Biochemist: How does a nanobody grip a helical surface where two arginines and a glutamate sit among leucines, so that charged and greasy groups need partners side by side? The target is an EscE/YscE/SsaE family type III secretion needle protein co-chaperone from Candidatus Competibacteraceae.

Target sequence: MTSPQTAHCFPLEDELQADGQGVLRRLLLEDLSQQAAQIKRVLDGGVAPAEFERVYNLHNAINAAATVVEKVWQRFHPA

Starting nanobody: QVQLVESGGGLVQSGDSLRLSCTASGRTSSLIAIGWYRQAPGKRRELVADIFSGGLTIYADSVKGRFTISRDNTKDTVYLQMNSLKPEDTAVYYCNAADKSTRRFYWGKGTQVTVSS

Backbone model:
């Protein structure tokens, strides 16, 4: 079993640590916000029952990712 | 250039509510996020709540369940509804906006919120 570079290197985490002004934070959160809005529009337009849970979970996962971005950024740049 | 004007601050009692408003004016067409930060005496400025153009909202743990951020797109105005206020919420509250096209942040001058016990 090898340690893939992705498993030991989290380039986004390093970029968030370097992001002292919060520019990357807000750009990432805006991108995630737009993706969540697009998925919400798909949900509101109706999906087959077999697809609903998967699309709904994707929407929740995007929102959870946004929370993680914020928490990680705050950990590196405490008030 | 973008100007942010906060309003709605004041002196209230513990348990009271306040509604802060932030109105953006100027070249606002490319603003993507407007948020609230606060600075208590002797502390650094901290995020309170953020709202993004897609509707995503972010809250500090200390205000979750008590504060609600919302946006009125017809007036370029963002609101912070602050319920169940505590003395710990005493701070100067600042509005901040991000501009996608210039990659700049804009700060308001702040509004004082004081919560007495």
């Amino acid at each position: 079993m090898t340690s893939p570079q992705t498993a030991h290197c989290f380039p986004l985490e390093d970029e968030l640590q370097a992001d002292g002004q919060g520019v990357l934070r807000r750009l990432l959160l805006e991108d995630l916000s737009q993706q969540a809005a697009q998925i919400k529009r798909v949900l509101d337009g109706g999906v087959a029952p077999a697809e609903f849970e998967r699309v709904y979970n994707l929407h929740n996962a995007i929102n959870a990712a946004a929370t993680v971005v914020e928490k990680v950024w705050q950990r590196f740049h405490p008030a | 250039q973008v100007q942010l004007v906060e309003s709605g601050g004041g002196l209230v009692q513990s348990g009271d509510s306040l509604r802060l408003s932030c109105t953006a004016s100027g070249r606002t067409s490319s603003l993507i996020a407007i948020g609230w930060y606060r600075q208590a005496p002797g502390k650094r400025r901290e995020l309170v709540a953020d709202i993004f153009s897609g509707g995503l909202t972010i809250y500090a743990d200390s205000v979750k369940g008590r504060f609600t951020i919302s946006r009125d797109n017809t007036k370029d105005t963002v609101y912070l509804q602050m319920n169940s206020l505590k003395p710990e919420d005493t701070a100067v509250y600042y509005c901040n906006a991000a501009d996608k096209s210039t990659r700049r942040f804009y700060w308001g001058k702040g509004t004082q919120v004081t919560v007495s016990s």

Structural biologist: Every structure and outcome here comes from computation, not measurement. Numbering runs sequentially along each chain, without an antibody scheme, and each candidate is compared with its parent, the best design so far.

Biochemist: In CDR2, D50 forms salt bridges with target R25 and R26, and G55 makes a backbone hydrogen bond with target S33. How does D50P+G55T bind compared with the parent?

Structural biologist: Far more weakly, the prediction says, with no reliable pose. Proline removes the charge and constrains the backbone, which could explain it, though G55T may contribute.

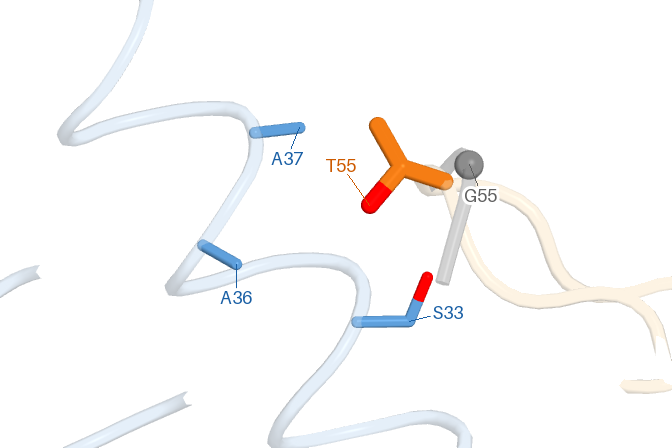
G55T near target S33, A36 and A37, with the old side chain gray, the new one orange and target residues blue. Each close-up shows one of several predicted models, with close polar atoms joined by dashes; the text goes by what most predictions agree on, which may be fewer bonds.

Biochemist: F52 in CDR2 rests against target R26, L29 and E30. Does F52N make a better binder?

Structural biologist: No, a far worse one by prediction, and its placement is uncertain. A small amide probably cannot replace a ring covering the leucine and the hydrocarbon stems of its charged neighbours.

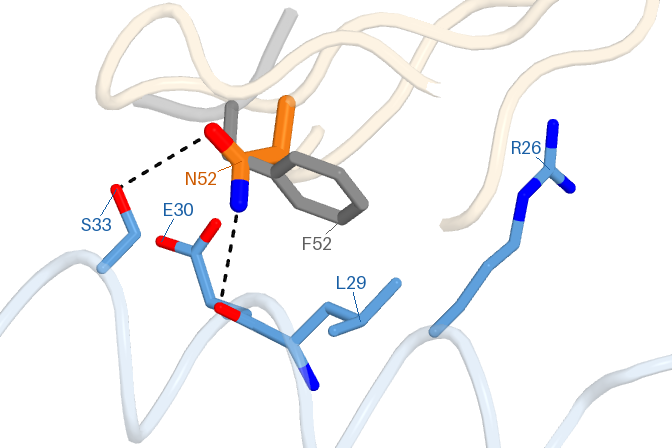
F52N beside target R26, L29, E30 and S33.

Biochemist: D50W+L56I replaces the bridging aspartate and a CDR2 leucine touching target L29 and S33. Is binding preserved?

Structural biologist: No, predicted binding is greatly reduced, and no dependable complex emerges. Tryptophan puts uncharged bulk beside two arginines, a plausible cause that I cannot separate from isoleucine's branching.

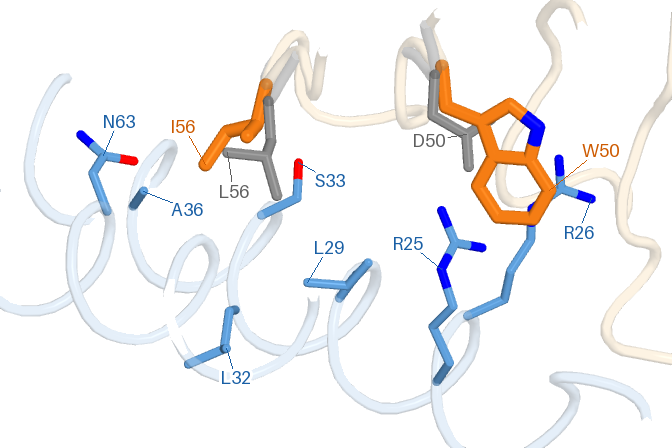
D50W+L56I overlaid on the parent's pose, near target R25, R26, L29 and S33.

Biochemist: L56F+A98L changes that same leucine and a CDR3 alanine touching target R26. What happens to predicted affinity?

Structural biologist: It rises, and this becomes the parent. F56 keeps the backbone hydrogen bond with target S33 and trades L29 for L32, A36, N63 and A66. L98 covers target V23, R26 and L27. Both probably bury more nonpolar surface, but neither earns the credit alone.

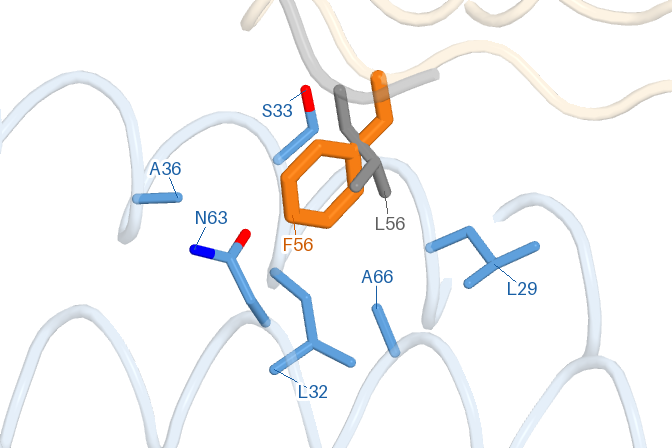
L56F among target L32, S33, A36, N63 and A66.

Biochemist: F52K+F56S removes that new ring and the one over target R26, L29 and E30. Is it an improvement?

Structural biologist: No, a large predicted regression, without a convincing pose. Both aromatic surfaces go, and lysine probably sits poorly beside target R26.

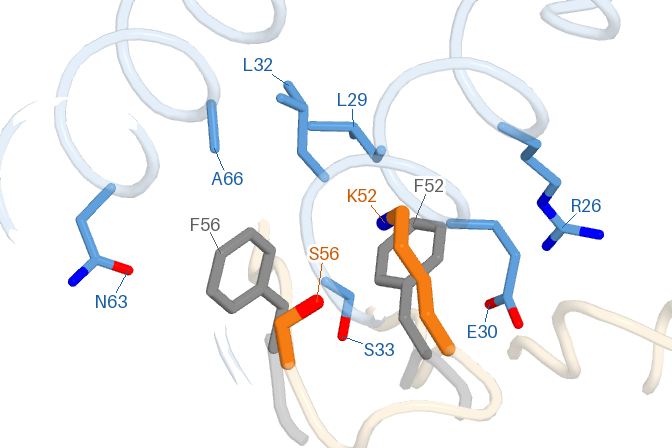
F52K+F56S overlaid on the parent's pose, near target R26, L29, L32 and N63.

Biochemist: CDR2's I58 touches target E70, CDR3's A97 grazes target R26, and D50 and L98 both engage that arginine. Which way would D50Y+I58H+A97K+L98E move binding?

Structural biologist: Sharply downward in the prediction, leaving no trustworthy contacts to read. Losing the aspartate's salt bridges and the leucine's nonpolar cover could each hurt.

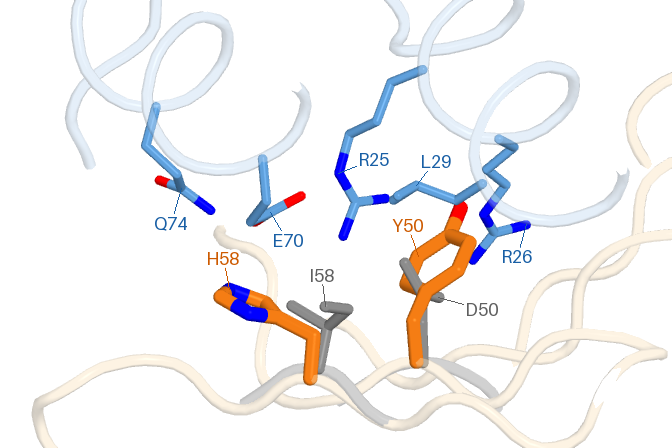
D50Y+I58H overlaid on the parent's pose, near target R25, R26 and E70.

Biochemist: G54 in CDR2 makes a backbone hydrogen bond with target S33, while F105 in CDR3 touches target Q21, V23 and R26. How does G54H+F105E compare with the parent?

Structural biologist: It is predicted to bind more weakly. H54 meets target Q34 and A37, while E105 touches target V23 and forms a salt bridge with R26. Although hydrogen bonds appear elsewhere, those from S53 to target Q34 and from G55 to target S33 disappear. Histidine may disturb the CDR2 turn enough to outweigh the gains.

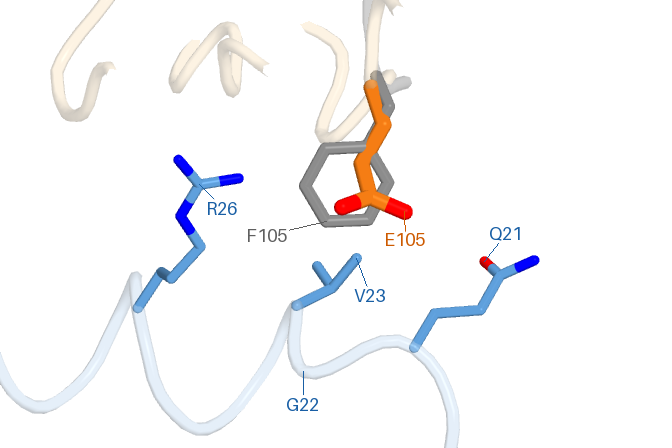
F105E near target Q21, V23 and R26.

Biochemist: In CDR1, I32 touches target L27 and E30, and A33 contacts target R26. CDR3's R103 lies against target V23 and L27. Does I32R+A33Y+D50Y+R103I, which also replaces the bridging aspartate, make a better binder?

Structural biologist: No, the expected binding is far worse, with no settled pose. I suspect crowding and lost charge pairing around target R26, but the four mutations cannot be disentangled.

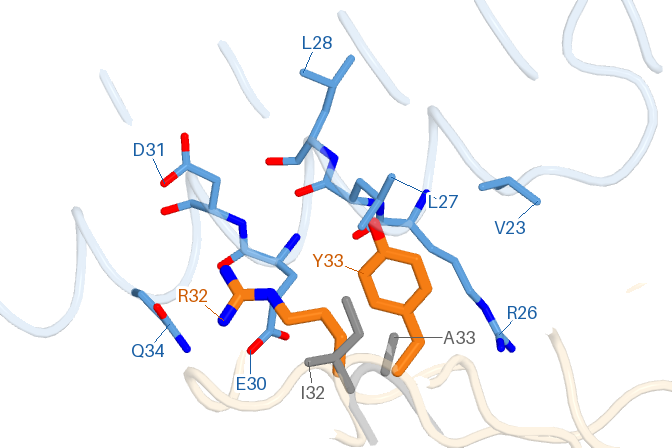
I32R+A33Y overlaid on the parent's pose, near target R26, L27 and E30.

Biochemist: G35 in CDR1 only brushes target R26, which F52 covers along with L29 and E30. Does binding survive G35S+F52I?

Structural biologist: No, it is computed to drop steeply, and the docking is unreliable. Isoleucine is still hydrophobic, so the ring's flat shape may matter, although serine could also interfere.

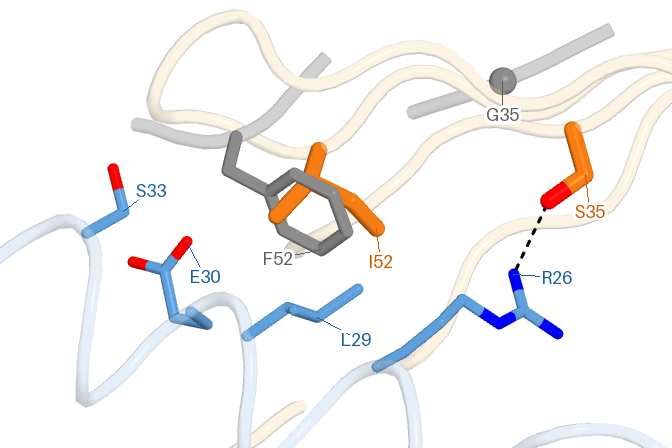
G35S+F52I near target R26, L29 and E30.

Biochemist: G55 has its backbone bond with target S33, and L98 covers target V23, R26 and L27. How does predicted affinity respond to G55E+L98D?

Structural biologist: It falls. E55 keeps backbone bonding with target S33, touches A36 and A37, and hydrogen-bonds to target H59. But D98 touches only target R26, and R103 loses target L27. Uncovering that nonpolar patch probably costs more than the glutamate adds.

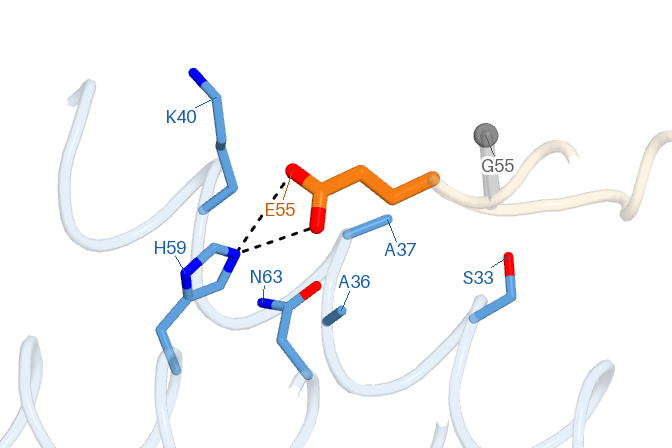
G55E near target S33, A36, A37 and H59.

Biochemist: In CDR3, N96 hydrogen-bonds to target R26, and R103 leans on target V23 and L27. Does N96Y+R103I improve binding?

Structural biologist: No, it is a severe predicted setback, with no credible arrangement of the pair. Tyrosine may be too large beside target R26, or isoleucine too short to replace arginine's stem.

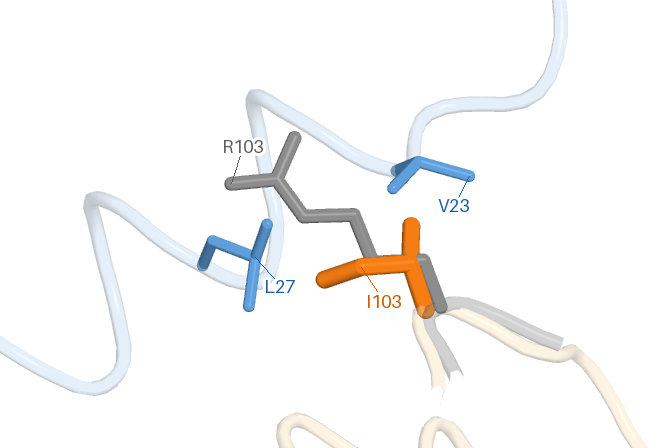
R103I overlaid on the parent's pose, beside target V23 and L27.

Biochemist: I34 in CDR1 has no steady target contact. I34F+D50G+F52W+G55S changes it along with the salt-bridging aspartate, the ring over target L29 and a glycine bonded to target S33. Where does binding go?

Structural biologist: Far downward, as modelled, and the pose is unresolved. Keeping position 52 aromatic is not enough in this combination, perhaps because the neighbouring charge pairing is gone.

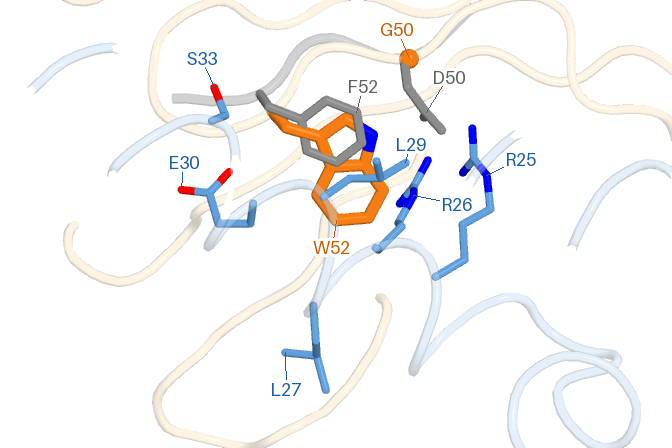
D50G+F52W overlaid on the parent's pose, near target R25, R26, L29 and E30.

Biochemist: F52I+I58D changes that same ring and the isoleucine against target E70. How does it bind relative to the parent?

Structural biologist: Much more weakly by prediction, with no well-defined complex. Ring loss is again a likely cause, and aspartate may also repel target E70.

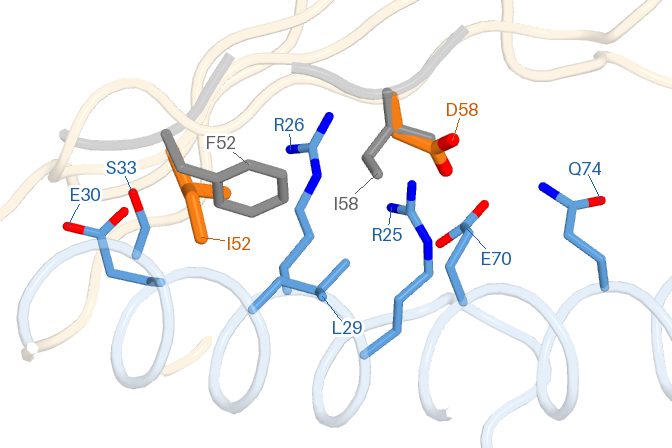
F52I+I58D overlaid on the parent's pose, near target R26, L29 and E70.

Biochemist: S53 in CDR2 hydrogen-bonds to target E30 and Q34. S53L+F56H+N96W+R103M also alters the ring by target A36, the amide bonded to target R26 and the arginine over target V23 and L27. Is this a better binder?

Structural biologist: No, it is predicted to be far poorer and cannot be placed reliably. Leucine lacks serine's hydroxyl and tryptophan may crowd target R26, but no single cause is established.

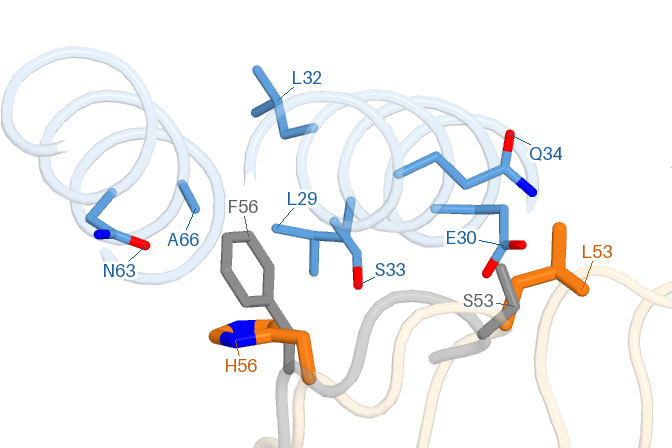
S53L+F56H overlaid on the parent's pose, near target E30, S33, Q34 and N63.

Biochemist: F52E+G54T replaces the ring over target R26, L29 and E30, plus a glycine bonded to target S33. Is binding retained?

Structural biologist: No, computed binding is heavily reduced, with no dependable geometry. Glutamate could pair with target R26, but it probably covers L29 poorly and repels E30. Threonine may also strain the turn.

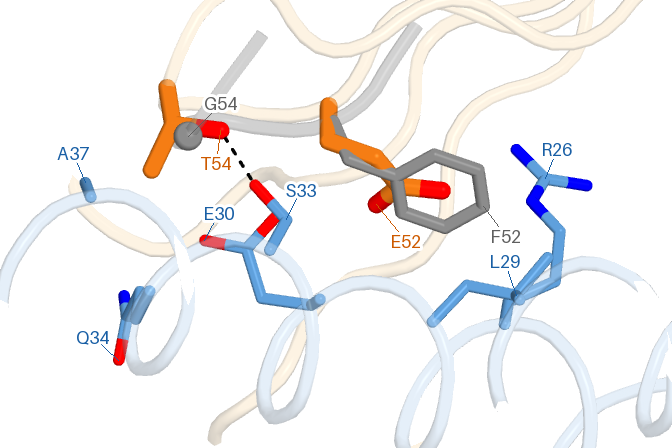
F52E+G54T near target R26, L29, E30 and S33.

Biochemist: With G54 bonded to target S33 and I58 against target E70, what does G54Y+I58Y do to predicted affinity?

Structural biologist: It falls a long way. Y54 keeps the backbone bond and touches target S33, Q34 and A37, while Y58 reaches target E70 and Q74. Yet S53 loses its bond to target Q34, and G55 and F56 lose theirs to target S33. This echoes the G54H candidate, suggesting that bulk at 54 displaces the turn.

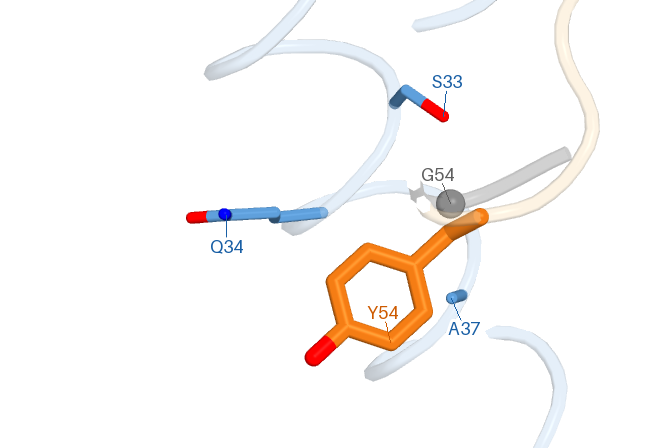
G54Y beside target S33, Q34 and A37.

Biochemist: N96T replaces the amide that hydrogen-bonds to target R26. Is that an improvement?

Structural biologist: Yes, a predicted improvement, and it becomes the parent. T96 has no steady target contact. I58 gains target L29, while F105 loses target Q21 and V23. These contacts do not readily explain the gain, but the asparagine's bond appears dispensable.

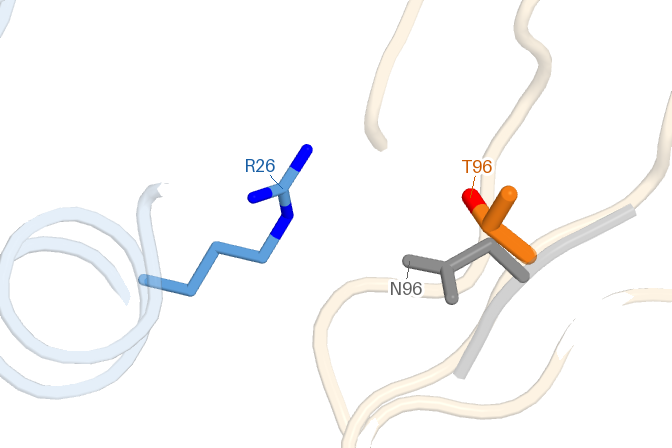
N96T beside target R26.

Biochemist: Now I34 and T96 lack steady target contacts, I58 touches target L29 and E70, and F105 rests on target R26. In what direction would I34T+I58N+T96N+F105D move binding?

Structural biologist: Upward in the prediction, so all four are kept. D105 forms a salt bridge with target R26, and the restored N96 hydrogen-bonds to it. N58 touches target E70, and T34 still makes no steady contact. Binder Y37 and D50 lose their bonds to target R26, though D50 keeps target R25. Giving each arginine its own carboxylate may help, but no candidate isolates that effect.

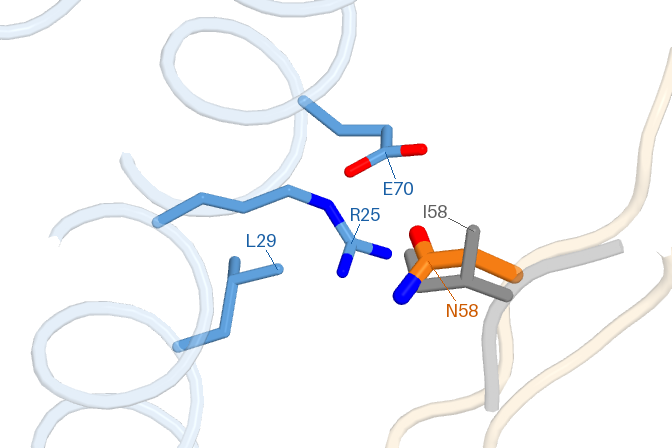
I58N near target R25, L29 and E70.

Biochemist: Which design comes out best overall?

Structural biologist: That one, carrying I34T+L56F+I58N+A98L+F105D relative to the start, with position 96 back to asparagine. Its predicted binding is far better than the starting design's, and its interface is modelled with confidence.

Final nanobody: QVQLVESGGGLVQSGDSLRLSCTASGRTSSLIATGWYRQAPGKRRELVADIFSGGFTNYADSVKGRFTISRDNTKDTVYLQMNSLKPEDTAVYYCNALDKSTRRDYWGKGTQVTVSS

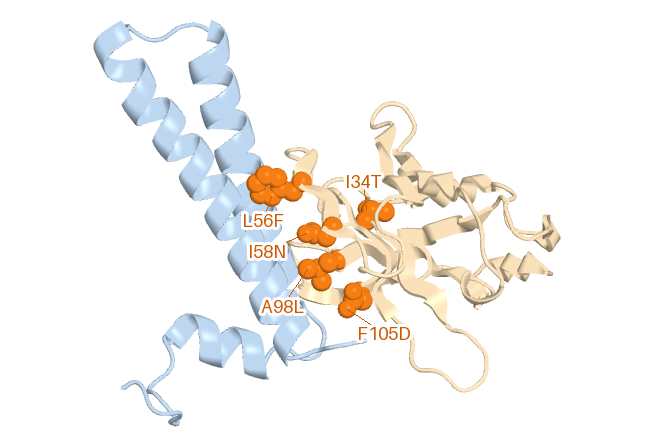
The whole final complex, target pale blue and binder pale orange, with side chains that differ from the start as orange spheres.

Biochemist: So what does this target want from a binder?

Structural biologist: The predictions favor phenylalanine at 52 over target R26, L29 and E30, and aspartate at 50 facing target R25. Every candidate replacing either fares far worse, although only F52N stands alone. They also favor a compact S53, G54, G55 turn that hydrogen-bonds to target E30, S33 and Q34.

Around that core, they favor F56 and L98 as a pair, with the ring toward target L32, A36 and A66 and the leucine beside R103 over target V23 and L27. Aspartate at 105 facing target R26 and a neutral residue at 58 belong to the best combination, while position 96 accepts asparagine or threonine.

The things to avoid, judging from combined mutations, are bulk at 54, large aromatics at 96 and acids at 98. Extra contacts do not pay in these predictions when they cost the turn its hydrogen bonds or uncover the nonpolar patch.